# Shaping a nanobody against a Streptomyces TOBE domain-containing protein

A surface of strands, loops and short helices poses a mixed chemical problem. Its nonpolar side chains favor burial, while its charged groups and exposed backbone need new partners wherever a binder displaces water. Our target, a TOBE domain-containing protein from Streptomyces, presents such a surface to a nanobody (VHH).

Target sequence, possibly a single domain of the protein: MYVTHDQAEVMSLSDRIAVFMHGRLQQVGTPTEIYETPATPEVAGFIGRCNLLEGRVDSTEGETVQVELAKTGQRLRVAGVCSAGSSATVGLRSERITLTDRADAPHDGAVNVLRARIEQCSYTGARFEYELSVGGLRVHAESPVRHTDGEINLIIRPDDCLLFPAQV

Starting nanobody: QVQLQESGGGLVQPGGSLRLSCAASGSIFNILGMGWYRQAPGKQREQVATIYATGSTNYADSVKGRFTISRDNAKNTVYLQMNSLKPEDTAVYYCNAKRRGYRNRVESSWGQGTQVTVSS

Here is the predicted structure of the unmutated complex.
């Protein structure tokens, strides 16, 4: 089915779809590719639930970068390549964030651990949805289980992060 | 998934110039950076120049001030302008592209290489 309007358009062509935004081609791929590897923050935000966090790349090491989040100053390790000093948006799919009540969250450097406060919890019949505050930054996450109110740890793998450099 | 086609290599005298081109095709979305590496006989492949999706560039110390990397987005092509060439620049030059693949893996694609020979 083909739907046309000013914001976004999706066109199906065999097993591939094309996403247009404001008349400009943004991405062509299978539905899985577009969902899992969106080419732009606009595509990521259009399809599914994705937190978009602004930051700056402050260091690089191999195929991993460290991004300092603009609002909180907290750092995330993100898989990808980008020059240090670049502005970037980090995308976090709500279902890729792991929540844990445990005070002894891993510190081996393999994952990111962010401290958050639970501000709202909703039950959808299948999962719990959380609105969280990470140093004042609003983050949405999903969990199959109910967590104790108050403070909680977010566990985020570097390769579950999407990296969108600011320059186009 | 990304195909890279290099061109522009050849034989040149010391002090001369060459311009390498690398055209990308195939799965060109999600490219994080493209660049050039080189390998001289008996040596390991080394990074020469990279241009990132942001437009930012990075150069090896041995080529700074002499080489310039640039990009033509309409043609999905990256260029390496090599000036003031020295015999030590003699190598096979490989184009490289890094993209974000499935599960956010960084995937490298390589060209077949183009020979640059600097000799009198």
């Amino acid at each position: 089915m083909y739907v046309t309007h000013d914001q976004a358009e999706v066109m199906s062509l065999s097993d591939r779809i094309a996403v247009f935004m404001h008349g400009r081609l943004q991405q062509v791929g299978t539905p899985t590719e577009i969902y899992e590897t969106p080419a732009t923050p606009e595509v990521a935000g259009f399809i599914g639930r994705c937190n978009l966090l602004e930051g700056r790349v402050d260091s690089t090491e191999g195929e991993t970068v460290q991004v300092e989040l603009a609002k909180t100053g907290q750092r995330l390790r993100v898989a990808g390549v980008c020059s240090a000093g670049s502005s970037a948006t980090v995308g976090l799919r709500s279902e890729r964030i792991t929540l844990t009540d445990r005070a002894d969250a891993p510190h081996d450097g393999a994952v990111n651990v962010l401290r958050a406060r639970i501000e709202q919890c909703s039950y959808t019949g299948a999962r719990f949805e959380y609105e969280l505050s990470v140093g004042g930054l609003r983050v949405h996450a999903e969990s199959p289980v109910r967590h104790t109110d108050g403070e909680i740890n977010l566990i985020i793998r570097p390769d579950d992060c999407l990296l969108f450099p600011a320059q186009v | 998934q990304v195909q890279l086609q290099e061109s522009g290599g050849g034989l040149v005298q010391p002090g001369g110039s060459l311009r390498l081109s690398c055209a990308a095709s195939g799965s060109i979305f999600n490219i994080l950076g493209m660049g050039w590496y080189r390998q001289a006989p008996g040596k390991q492949r080394e990074q020469v120049a990279t241009i990132y999706a942001t437009g930012s560039t990075n150069y090896a110390d041995s080529v700074k001030g002499r080489f310039t990397i640039s990009r033509d987005n309409a043609k999905n092509t990256v260029y390496l302008q090599m000036n003031s060439l020295k015999p030590e620049d003699t190598a096979v030059y490989y184009c490289n592209a890094k993209r974000r693949g499935y599960r956010n893996r960084v995937e490298s694609s390589w060209g077949q290489g183009t020979q640059v020979t600097v000799s009198s």

All structures and binding effects here are computed rather than measured, and may be mistaken. Numbering runs sequentially along each chain, with no antibody scheme. Each mutant is compared with the template, the best design so far. The first template is the starting nanobody, which has no reliable placement on the target.

## Y52->W/R103->Y

The modelled interface deteriorates. These substitutions enlarge an aromatic ring in CDR2 and exchange a positive charge for a ring in CDR3. Neither design has a dependable pose, so contacts cannot explain the difference.

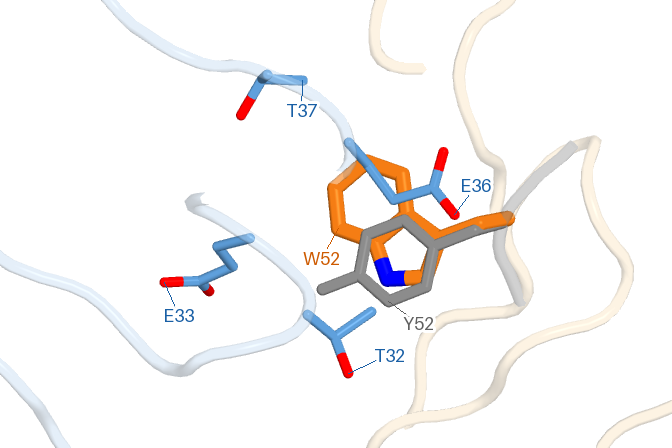
Y52->W near target T32, E33, E36 and T37, with the old binder laid onto the new pose, the old side chain gray, the new one orange and target residues blue. The close-ups each come from a single predicted structure, whose polar contacts are dashed; the description keeps to bonds found in a majority of the models.

## Y52->M

Replacing the ring with a flexible thioether leaves the modelled interface essentially unchanged. The pose remains uncertain, and the starting design stays the template.

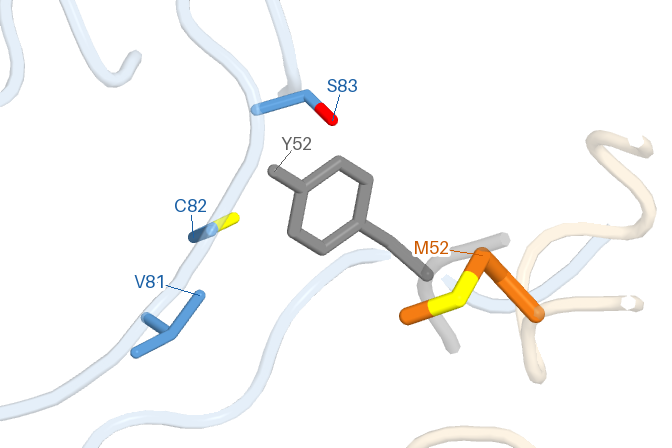
Y52->M beside target V81, C82 and S83.

## A53->V

With this CDR2 substitution the modelled interface improves, and a well-defined pose appears. Binder V53 rests against target P165 and Q167, and its backbone hydrogen-bonds to that of target V168. Alanine has the same backbone groups, so the gain probably comes from valine's extra nonpolar surface or its restraint on the loop. This mutant becomes the template.

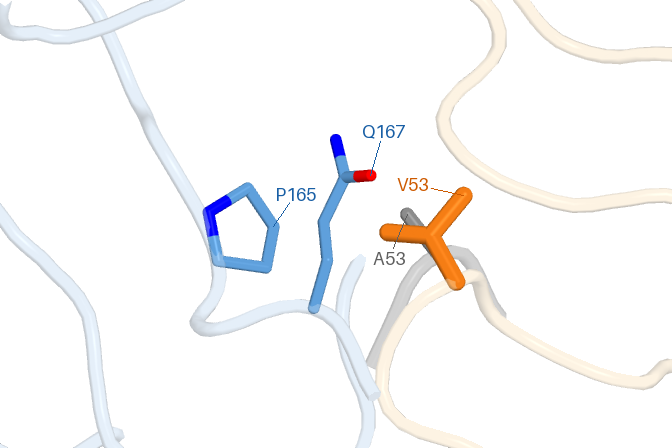
A53->V beside target P165 and Q167.

## L32->Y

The modelled interface deteriorates sharply. In the template, L32 of CDR1 lies against target V81 and P165, a nonpolar setting that suits leucine. The mutant cannot be placed reliably, perhaps because tyrosine's long, rigid side chain fits that space poorly.

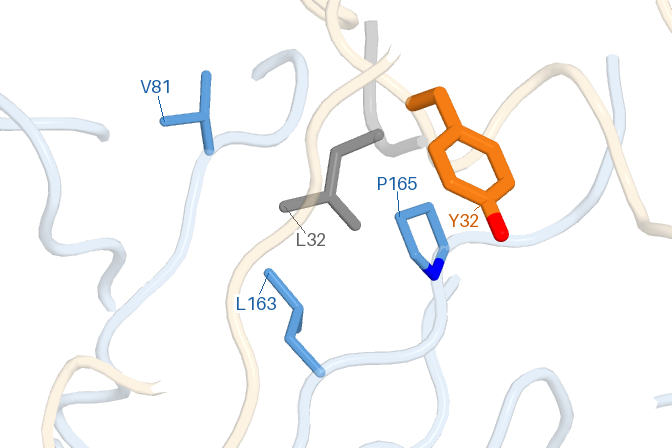
L32->Y with target V81, L163 and P165.

## G55->T/R103->Q/N104->Y

Together these make the modelled interface deteriorate greatly. In the template's CDR2, G55 only grazes target V168. In CDR3, R103 forms a salt bridge with target D160, though near the like-charged target R96, while binder N104 hydrogen-bonds to the backbone of target D159 and C161 and touches L162.

The mutant has no settled pose. Losing the salt bridge, the compact amide or glycine's flexibility could each contribute.

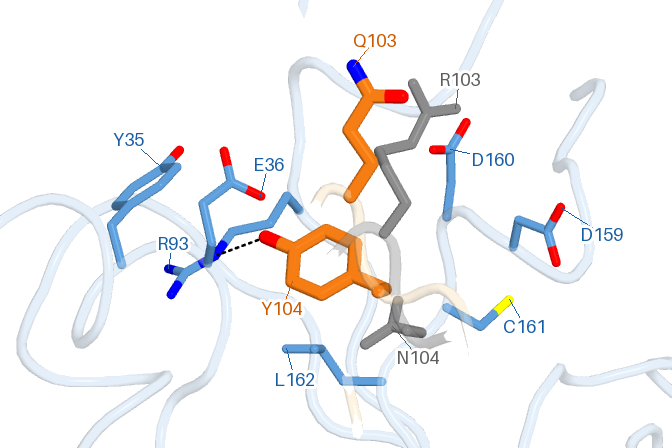
N104->Y and R103->Q with target residues including D159, D160, C161 and L162.

## V106->K

A large deterioration of the modelled interface follows. V106 of CDR3 sits against target E63, G80 and V81. Lysine might seem a natural partner for the glutamate, yet the pose becomes uncertain. A nearby opposite charge may not repay the cost of putting a long, hydrated side chain where a compact one fits.

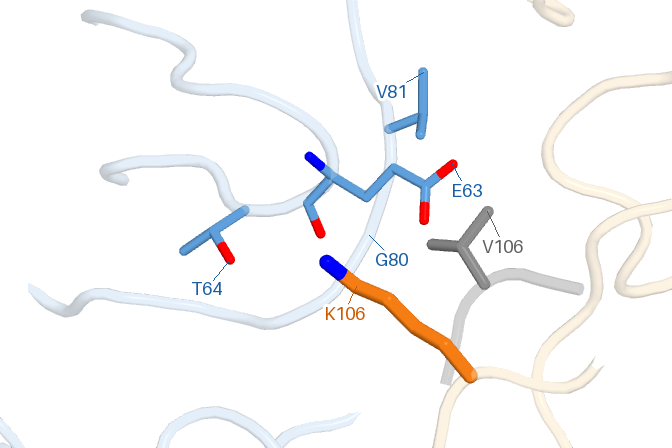
V106->K with target E63, T64, G80 and V81.

## F29->E/V53->F/T54->I

The modelled interface deteriorates severely. In the template, F29 of CDR1 covers the target strand from L25 to V28, while binder V53 and T54 both meet target P165. The mutant swaps the CDR1 ring for a charge, adds bulk in CDR2 and loses its defined placement. We cannot separate these effects.

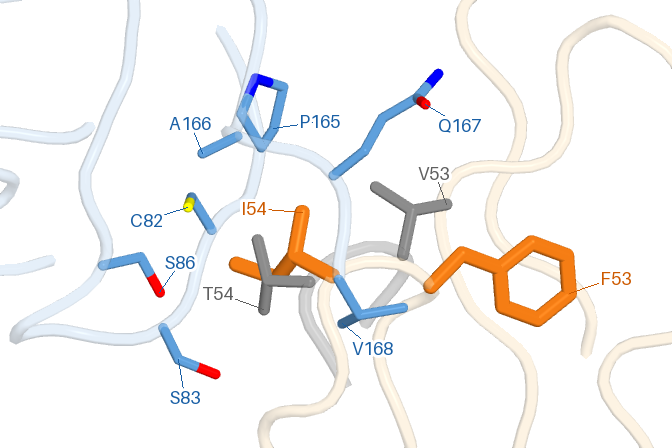
T54->I and V53->F with target residues including S83, P165, Q167 and V168.

## Y52->M/V53->T

Here the modelled interface deteriorates markedly. The template's Y52 lies along target V81, C82 and S83. Methionine gives up that flat ring, while threonine keeps valine's shape but brings a hydroxyl toward target P165. Either could account for the mutant's uncertain pose.

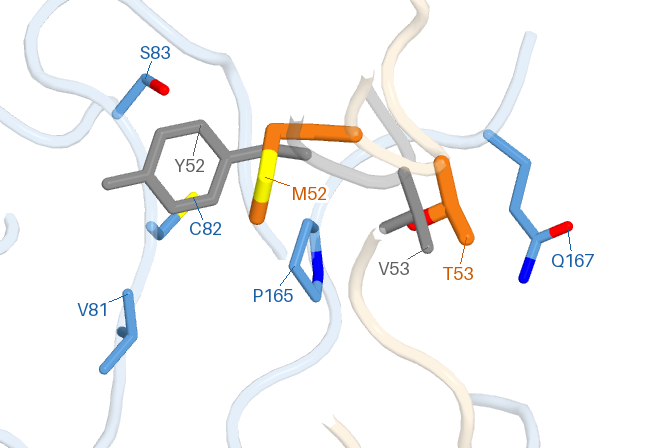
V53->T and Y52->M with target V81, C82, S83, P165 and Q167.

## Y52->L

On its own, this substitution makes the modelled interface deteriorate steeply. No dependable pose survives, so hydrophobicity alone seems insufficient against target V81 to S83, where tyrosine offers a broad face. The earlier tolerance of methionine may simply reflect a starting design with no defined pose to lose.

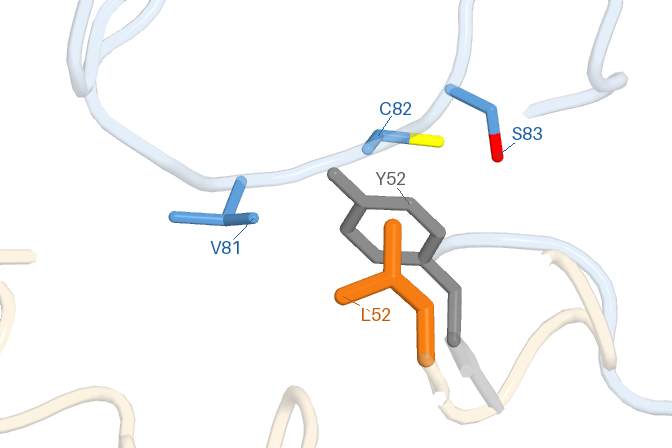
Y52->L beside target V81, C82 and S83.

## F29->S

The modelled interface deteriorates by a wide margin. Phenylalanine spans target L25, Q26, Q27 and V28, illustrating that a ring can contact polar residues as well as greasy ones. Serine is presumably too small and polar to cover this strand, and the mutant lacks a clear placement.

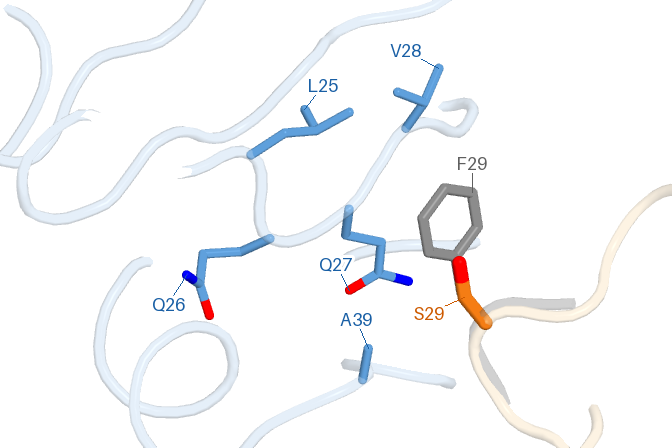
F29->S with target L25, Q26, Q27, V28 and A39.

## S27->Y/G33->A/R100->K

This combination improves the modelled interface and becomes the template. In CDR1, neither S27 nor G33 has a persistent target contact. Their replacements reach further: Y27 hydrogen-bonds to target Q27 and leans on target E33, and A33 brushes target V81. In CDR3, R100's hydrogen bond to the backbone of target P38 gives way to bonds from K100 to the backbone of target A79 and C161.

Elsewhere, binder N30 gains contact with target A39, and binder R103 is no longer close to target R96. Binder F29 loses target L25, and V53 loses its backbone bond. No single substitution can take the credit.

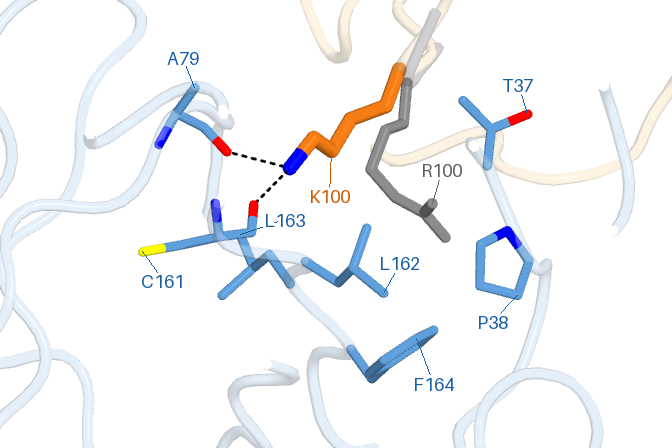
R100->K with target residues including P38, A79, C161 and L163.

## R99->Y

The modelled interface improves, and Y99 is carried forward. Neither residue at this CDR3 position holds a lasting contact with the target, so direct contacts do not explain the gain. Binder N104 gains a hydrogen bond to the backbone of target C161, while binder N30 and V106 lose target A39 and V81, respectively. An effect on loop shape is plausible.

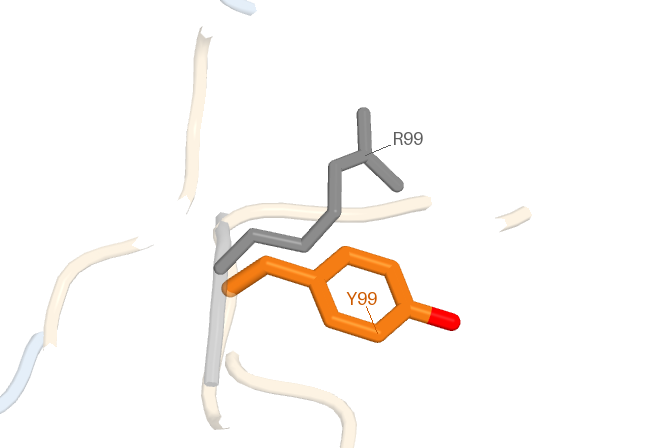
R99->Y, with no target residue near enough to be drawn.

## N30->H/L32->Y/Y52->L

The outcome is a severe deterioration of the modelled interface. The template's N30, in CDR1, touches target T37 and hydrogen-bonds to its backbone, while binder L32 and Y52 both contact the loop around target V81. The mutant has no trustworthy pose. Since L32->Y and Y52->L are each damaging alone in an earlier template, we learn little about histidine.

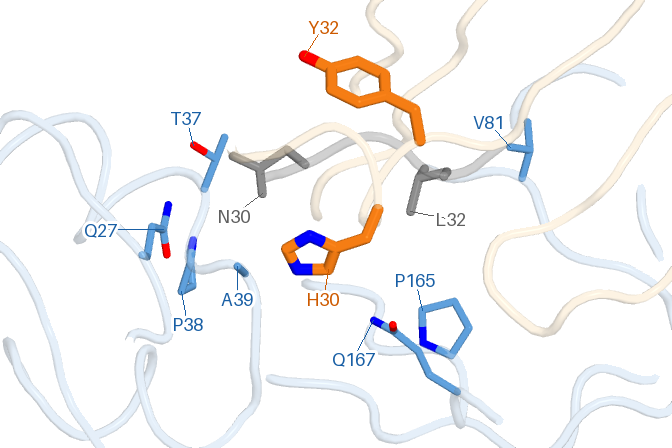
N30->H and L32->Y, with the mutant laid onto the earlier design's pose, near target residues including T37, V81 and P165.

## V53->A

Restoring alanine makes the modelled interface deteriorate. Position 53 no longer holds target P165 and Q167, and binder L32 also loses P165. This supports the inference that valine's extra methyl groups help seat both CDR2 and neighboring CDR1.

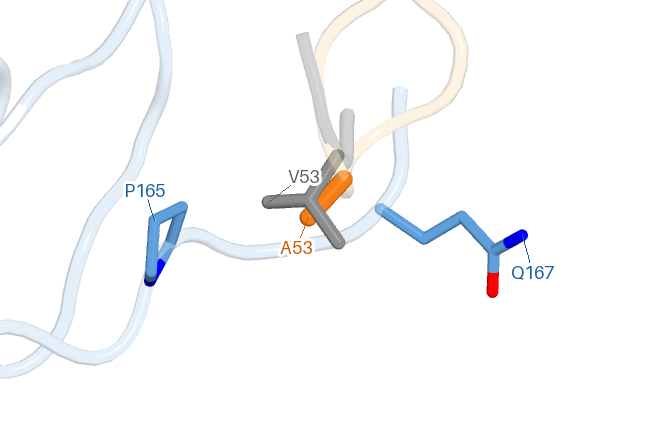
V53->A beside target P165 and Q167.

## L32->V

Although the substitution is conservative, the modelled interface deteriorates greatly. Leucine reaches target G80, V81 and P165, whereas valine only skims V81. Binder Y27 loses target E33 and binder T54 loses target P165, though binder V106 regains target V81. With both tyrosine and valine disfavored, this position appears to need leucine's particular length and shape.

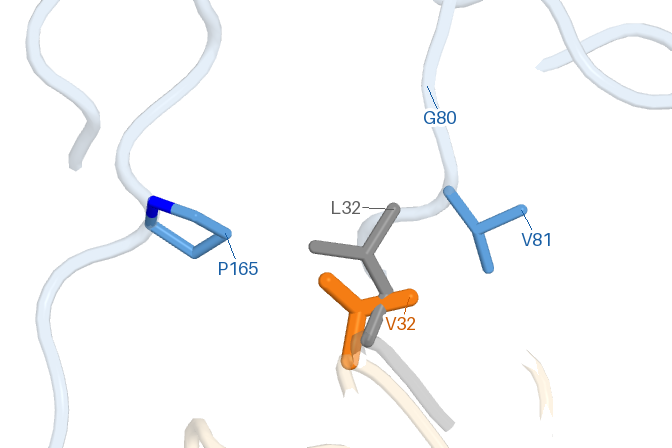
L32->V with target G80, V81 and P165.

## Y27->D/S56->D

The modelled interface improves, and both substitutions are kept. Binder D27 trades tyrosine's contacts for a salt bridge with target R16, despite lying near the negative target E33. In CDR2, S56's hydrogen bond to target S83 is replaced by D56 resting against S83 and hydrogen-bonding to target S86. Either new pairing could supply the gain.

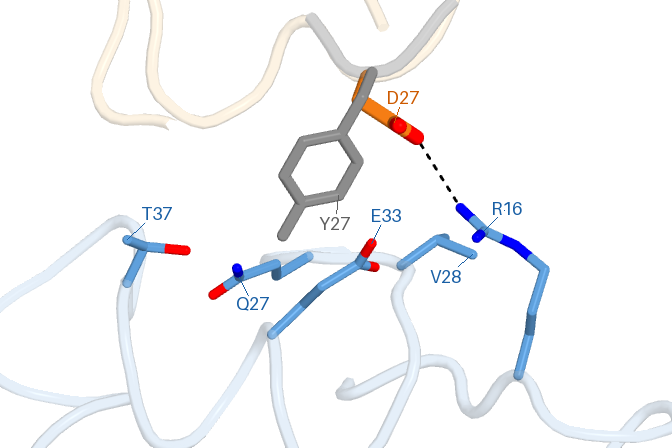
Y27->D with target R16, Q27, V28, E33 and T37.

## The resulting design

The best design overall carries S27->D/G33->A/A53->V/S56->D/R99->Y/R100->K. Its modelled interface is greatly improved over the start and is predicted with confidence.

Final nanobody: QVQLQESGGGLVQPGGSLRLSCAASGDIFNILAMGWYRQAPGKQREQVATIYVTGDTNYADSVKGRFTISRDNAKNTVYLQMNSLKPEDTAVYYCNAKYKGYRNRVESSWGQGTQVTVSS

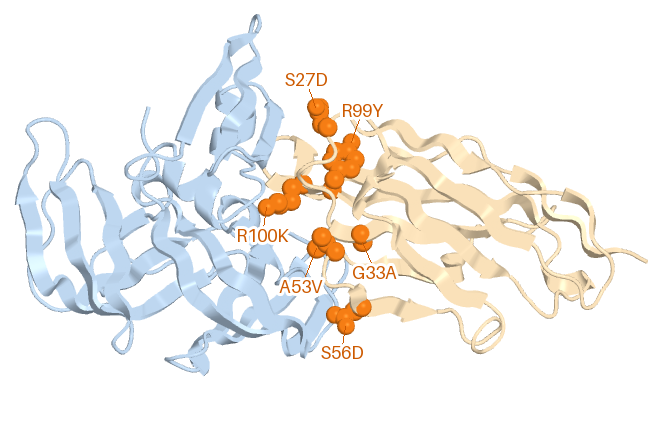
The whole final complex, with the target pale blue, the binder pale orange and side chains that differ from the start as orange spheres.

## What this target wants from a binder

The predictions favor closely fitted aromatic and aliphatic side chains in CDR1 and CDR2. Binder F29 covers target L25 to V28, and binder Y52 covers target V81 to S83. Leucine suits binder position 32, reaching target G80, V81 and P165, and valine suits position 53, beside target P165 and Q167. In CDR3, compact V106 meets target E63 and G80. Single substitutions support each of these choices.

Polar partners complete the final model, although their individual contributions are untested. Binder D27, K98 and R105 form salt bridges with target R16, E63 and D159, respectively, and binder D56 hydrogen-bonds to target S86. Target backbone is engaged by binder N30 at T37, by binder K100 now at P38 and L163, and by binder N104 at D159 and C161. Tyrosine is favored over arginine at binder position 99, apparently indirectly.

On the binder, the predictions argue against removing the rings at 29 and 52, replacing L32 with tyrosine or valine, trimming V53 to alanine, or placing lysine at 106.